Interviewer: A tryptophan sits in an acidic loop at this site, on a DinB-like domain-containing protein from Chloroflexota. The target is: MATAAEMRQQLAANRAAFKEALSALGGKWEQAAPDDEWTPRKVAEHAIGADVLFSTRCLEAMQSKPSEWERKPLENLDTALATLDAATAIADRAYRYVEDHDLLKMGNPVTDTYPKNVGGILQNAIDHLAEHTATLKKRA

The starting antibody Fv is: VH: EVKLVESGGDLVKPGGSLKLSCAASGFTFSGYTMSWVRQTPDKRLEWVATISEDGNLKYYPDSVKGRFTISRDNAKNTLYLQIDSLKSEDTAIYFCARLASSGIFRYWGQGTSVTVSS VL: DIVMTQSPATLSVTPGDRVSLSCRASQTIDNYVHWYQQKSHESPRLLIKFASESASGIPSRFSGSGSGSDFTLSINSVEPEDVGVYYCQNYLFYAITFGGGTKLEIK

Structure prediction before any mutation:
């Protein structure tokens, strides 16, 4: 069973890997994707929005006041990177104080594929960043 | 051309087990997330399992958790679904489908029929 | 999970009719909705992706619209080969949900 510290560490590592993959896109920001795949812009809009959503769900489960957040189109890579930095600040507040005993607190990981607790929120956040990092790397 | 061919559907008794297979060709199988989707006799479509490219992440709805196990063998380009503790409500046609990052299922197999009957 | 509710359950029409099929999500999901057609004894076929984008090779009489929680599939002039069941589908964080389907039949 992963500890809260291990999950926080993995999430931070996955966010750093996502930022690296995003930064590496360069001029491919709106490059057409094969068939039914998302463009890099769409991937980033979805992944960053989801990252903020998971942070918000964690804050709510920890009985903390969530930051206000409004999803906006990411018109260029620089905007995406700045938006990711803002999302990272929210994530830092959300997860910094999560400890092992908090993992079982009731929370909403968005879907039933994860346990309905703080641990499920963190696990979804970890997996989601890894998935979209892999997708961005295919586009680079 | 992308091709998905399911097999292993059968008539089984409640409480029994069954393993379905899906042979994939025409694409780099190990590079794609794969899913099983079933269609019950009333024509409803129900997602039942998804597995990541490397096989390390597996997802199920509550209705089948603990009874269904998705797996893949990337060396053989084959997707599997182990179905245990079968119930009458598991009667369906089971489709293998390729899942795009966008959540789209463009490519489906023909399906294999599972009937659970006393 | 998100529930996708389709209406009507069955739609009986005359060739040439303009029809609309409804799909409602139990919460706001932006445009992450895809539409499929399934003809008798066939696998589902992708029609519309991202609520409004036509899939490759789909006749122009099919179109999609909506965002947020209310989505519509339109057929501007129904043809006899359009008989079948139409499904909307959502994908959210590894969870995939389908609507109950709308059966389209010719009078």

How should I read what follows?

Designer: Structures and binding effects all come from computation, with nothing measured. Numbering is sequential along each chain. Antibody residues are marked heavy or light; the rest are the target's.

Interviewer: Take heavy R106T with light F93Y. The arginine pairs with Asp36; the phenylalanine lies against His46, Ala50, Leu53, Phe54, Val110 and His128.

Designer: Predicted binding is sharply reduced, and no reliable pose emerges. Losing the salt bridge or pushing a hydroxyl into a largely nonpolar pocket could be responsible.

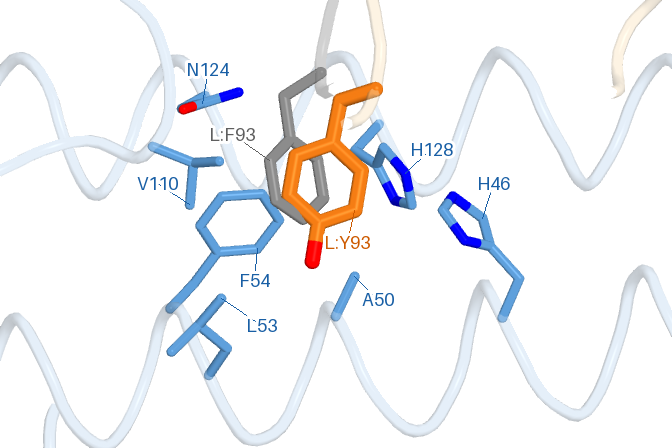
Light F93Y near target His46, Leu53 and Phe54, with the old side chain gray, the new orange and target residues blue. In every panel, a dashed line is a polar contact in that particular model; a bond that most other predictions lack is treated as absent in the text.

Interviewer: And heavy Y59H, S102R and I104D with light Y32M? The original residues touch, respectively, Thr113 and Tyr114; Asp36 and Trp38; Asp36; and Trp38.

Designer: Predicted binding is essentially unchanged, so the starting design remains our template. Heavy His59 hydrogen-bonds to Tyr114, perhaps offsetting several lost contacts with Asp36.

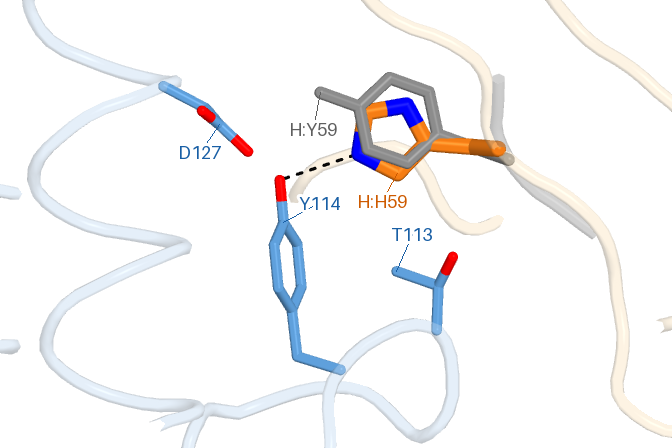
Heavy Y59H beside target Thr113 and Tyr114.

Interviewer: What about heavy G31R and Y59G with light F50L and Y91D? In order, these positions bond to Lys138, rest on Thr113 and Tyr114, meet Trp38, and graze Glu131.

Designer: The modelled interface deteriorates. Light Leu50 still reaches Trp38, but heavy Arg31 loses the backbone bond to Lys138 and heavy Gly59 leaves Tyr114, plausibly costing grip.

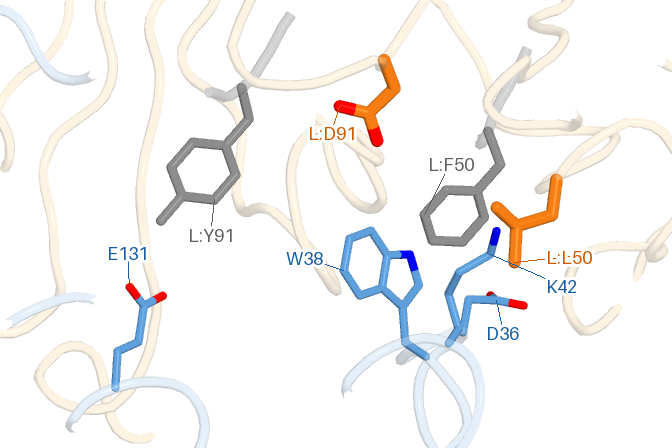
Light F50L and Y91D with target Trp38, Lys42 and Glu131.

Interviewer: Suppose heavy G31Y and S101Y replace the small residues that hydrogen-bond to Lys138 and Glu37.

Designer: Predicted binding is greatly reduced, with no dependable placement of the antibody. The rings may crowd this edge.

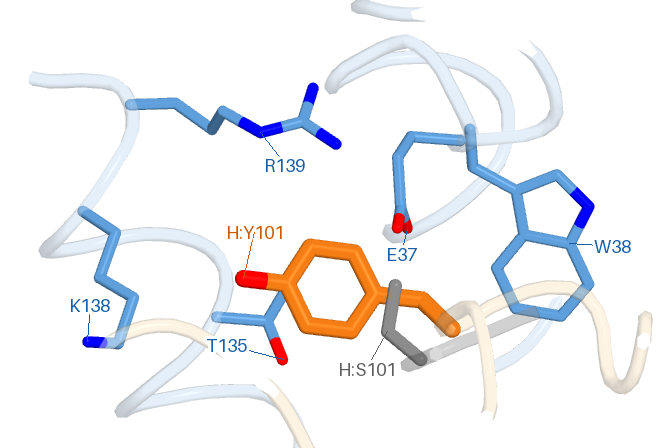
Heavy S101Y near target Glu37, Thr135 and Lys138.

Interviewer: How about heavy Y59Q with light Y94L? The heavy tyrosine covers Thr113 and Tyr114; the light one touches Tyr114 and His128 and bonds to Asp127 and Glu131.

Designer: The modelled interface improves, and this mutant becomes the template. Heavy Gln59 hydrogen-bonds to Tyr114, while light Leu94 nestles against Asp127, His128 and Glu131. Smaller side chains may fit more comfortably, though either replacement could supply the gain.

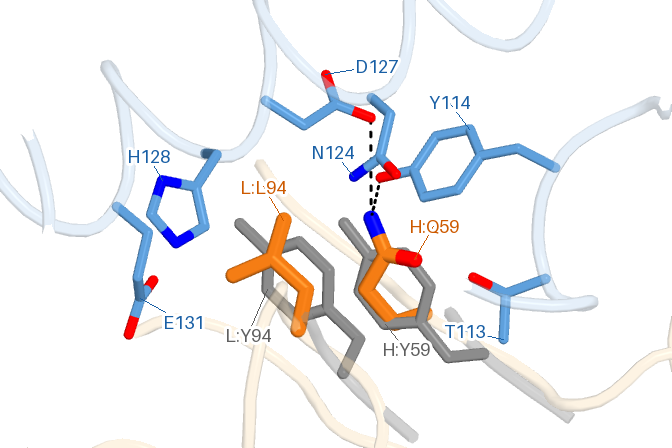
Light Y94L and heavy Y59Q around target Tyr114, Asp127 and His128.

Interviewer: Next, light Y32D and A95S, where the tyrosine leans on Trp38 and the alanine on Thr111?

Designer: Predicted binding is improved, so both carry forward. Light Asp32 forms a salt bridge with Lys42, and light Leu92 now contacts Trp38. Light Ser95 stays on Thr111, making the new charge pair the likelier cause.

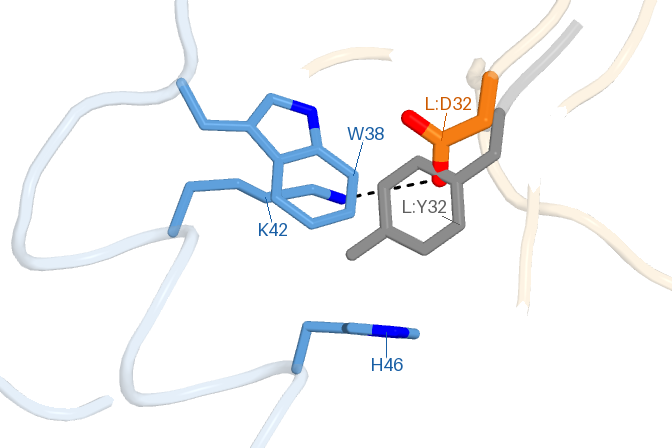
Light Y32D with target Trp38 and Lys42.

Interviewer: Consider heavy T33K, S101D and I104V with light V33L. The threonine brushes Glu131, the serine bonds to Glu37 and Trp38, the isoleucine touches Asp36, and the light valine has no lasting contact.

Designer: Here the modelled interface improves, and all four enter the template. Heavy Lys33 pairs with Glu131; heavy Asp101 pairs with Lys138 and hydrogen-bonds to Thr135. Matching this helix's alternating charges probably outweighs the like charges nearby. Heavy Val104 keeps Asp36, and light Leu33 stays off the target.

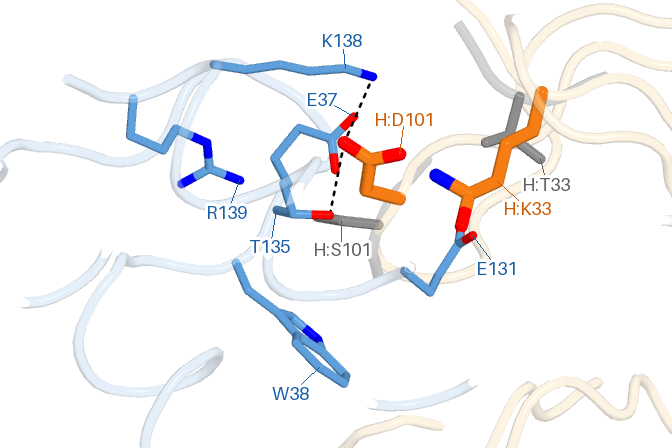
Heavy S101D and T33K facing target Glu131, Thr135 and Lys138.

Interviewer: What of heavy R106Y with light D32R? The arginine now bridges Asp35 and Asp36, and the aspartate engages Trp38 and Lys42.

Designer: Predicted binding is much reduced. Heavy Tyr106 merely rests on Asp36, and light Arg32 bonds to His46 instead. Both positions lose their salt bridges, probably too much for new ones elsewhere to repay.

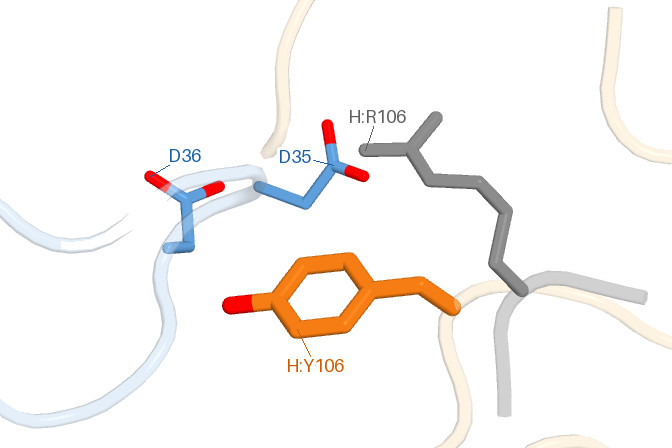
Heavy R106Y beside target Asp35 and Asp36.

Interviewer: Then heavy K33I and R106S with light Y91V and L94I? The heavy residues pair with Glu131 and the loop aspartates; the tyrosine skims Glu131, and the leucine meets Asp127, His128 and Glu131.

Designer: The modelled interface deteriorates badly, leaving the pose uncertain. Removing positive charges that face acids is a plausible cause.

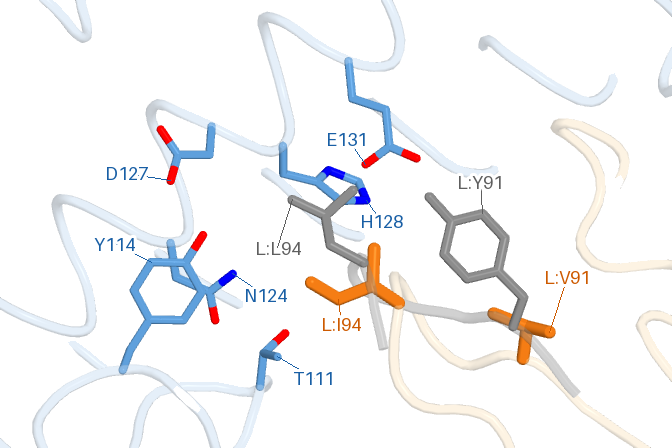
Light L94I and Y91V near target Asp127, His128 and Glu131.

Interviewer: Take heavy A100G, D101R and R106L with light Y91F. The alanine grazes the acidic loop and the tyrosine Glu131; the aspartate holds Thr135 and Lys138, the arginine Asp35 and Asp36.

Designer: No convincing complex forms, and predicted binding is heavily reduced. Heavy Arg101 might repel Lys138, while leucine cannot pair with aspartates.

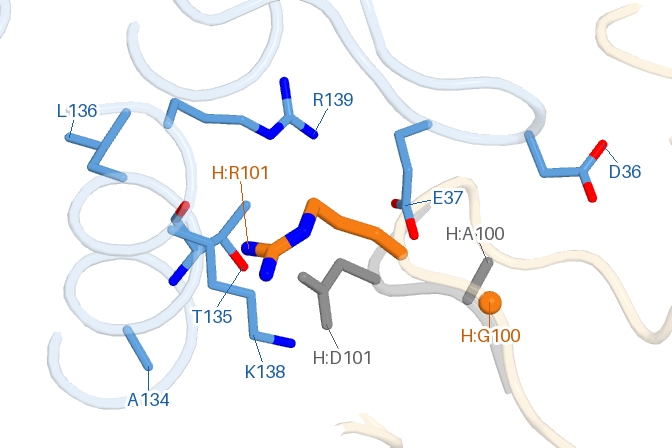
Heavy D101R and A100G, overlaid on the template's pose, near target Glu37 and Lys138.

Interviewer: And light F50R with L92E? Both positions touch Trp38, and the phenylalanine also covers Asp36 and Glu37.

Designer: A large deterioration appears in the modelled interface. Light Arg50 sits near the like-charged Lys42, and light Glu92 hardly reaches Val110 and Thr111. Both leave Trp38, suggesting that nonpolar cover matters there.

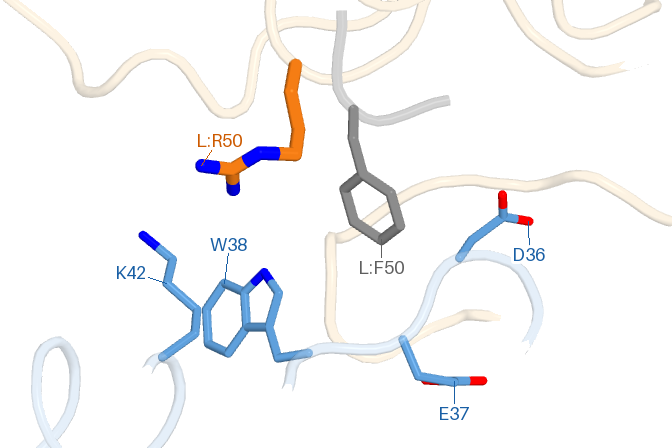
Light F50R with target Trp38 and Lys42.

Interviewer: What about heavy Q59I, V104R and R106Y with light S95E? These currently contact Tyr114, Asp36, both loop aspartates, and Thr111, respectively.

Designer: Predicted binding is strongly reduced. Heavy Arg104 bonds to the loop's backbone, but heavy Tyr106 loses hold, heavy Ile59 gives up the Tyr114 bond, and light Glu95 approaches Asp112. Lost polar partners and repulsion may both contribute.

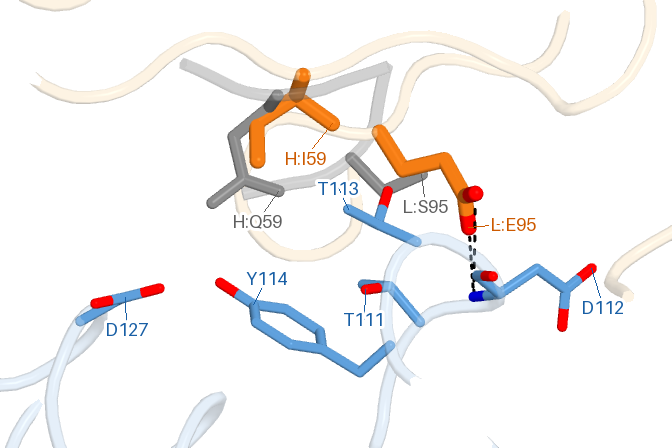
Light S95E and heavy Q59I near target Asp112 and Tyr114.

Interviewer: Consider heavy G31K, L57I and D101F with light F93M. The glycine bonds to Lys138, the leucine touches Asp127, the aspartate engages Glu37, Thr135 and Lys138, and the phenylalanine fills the Leu53 pocket.

Designer: The modelled interface deteriorates greatly. Heavy Lys31 and Ile57 keep their partners, but heavy Phe101 forfeits the salt bridge, and light Met93 occupies the pocket without reaching Leu53. Either loss might matter.

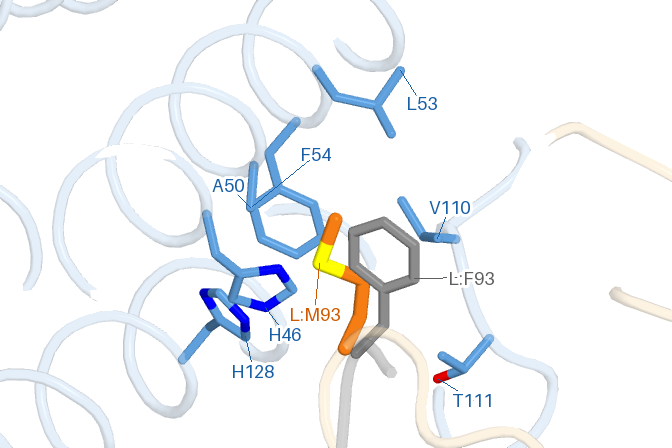
Light F93M among target His46, Leu53, Phe54 and Val110.

Interviewer: And heavy L57K with light L94Y? Both leucines touch Asp127, the light one also His128 and Glu131.

Designer: Predicted binding is substantially reduced. Yet heavy Lys57 pairs with Asp127, and light Tyr94 restores hydrogen bonds, so the contacts don't explain it.

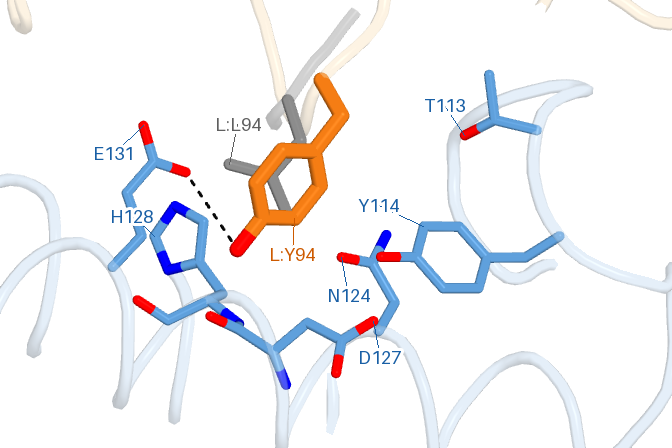
Light L94Y near target Asp127, His128 and Glu131.

Interviewer: Which design comes out best?

Designer: The template with heavy T33K, Y59Q, S101D and I104V and light Y32D, V33L, Y94L and A95S. Its predicted binding is greatly improved over the start, with a confidently modelled interface: VH: EVKLVESGGDLVKPGGSLKLSCAASGFTFSGYKMSWVRQTPDKRLEWVATISEDGNLKQYPDSVKGRFTISRDNAKNTLYLQIDSLKSEDTAIYFCARLADSGVFRYWGQGTSVTVSS VL: DIVMTQSPATLSVTPGDRVSLSCRASQTIDNDLHWYQQKSHESPRLLIKFASESASGIPSRFSGSGSGSDFTLSINSVEPEDVGVYYCQNYLFLSITFGGGTKLEIK

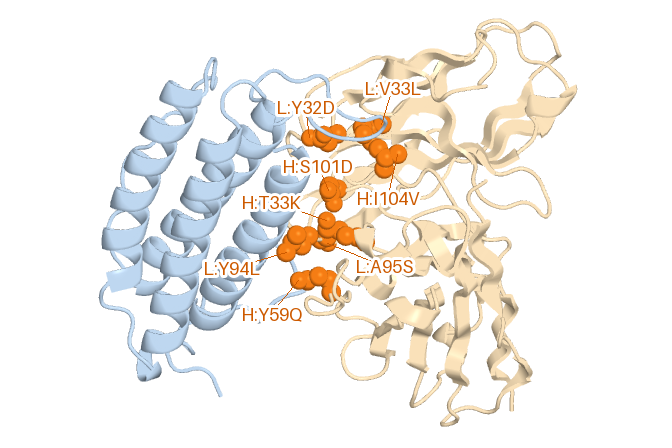
The final complex, target pale blue and antibody pale orange, with changed side chains as orange spheres.

Interviewer: What does this target want?

Designer: The predictions favor matched charges: heavy Arg106 and light Lys49 at Asp35 and Asp36, light Asp32 at Lys42, heavy Lys33 at Glu131, and heavy Glu53 and Asp101 at Lys138. They favor nonpolar contact from light Phe50 and Leu92 on Trp38, light Phe93 in the Leu53 pocket and light Leu94 at His128, plus a hydrogen bond from heavy Gln59 to Tyr114.

They argue against removing or reversing those charges, putting charges on the Trp38 cover, or enlarging heavy Gly31. These preferences are inferred from combined replacements, and an extra salt bridge does not guarantee better predicted binding.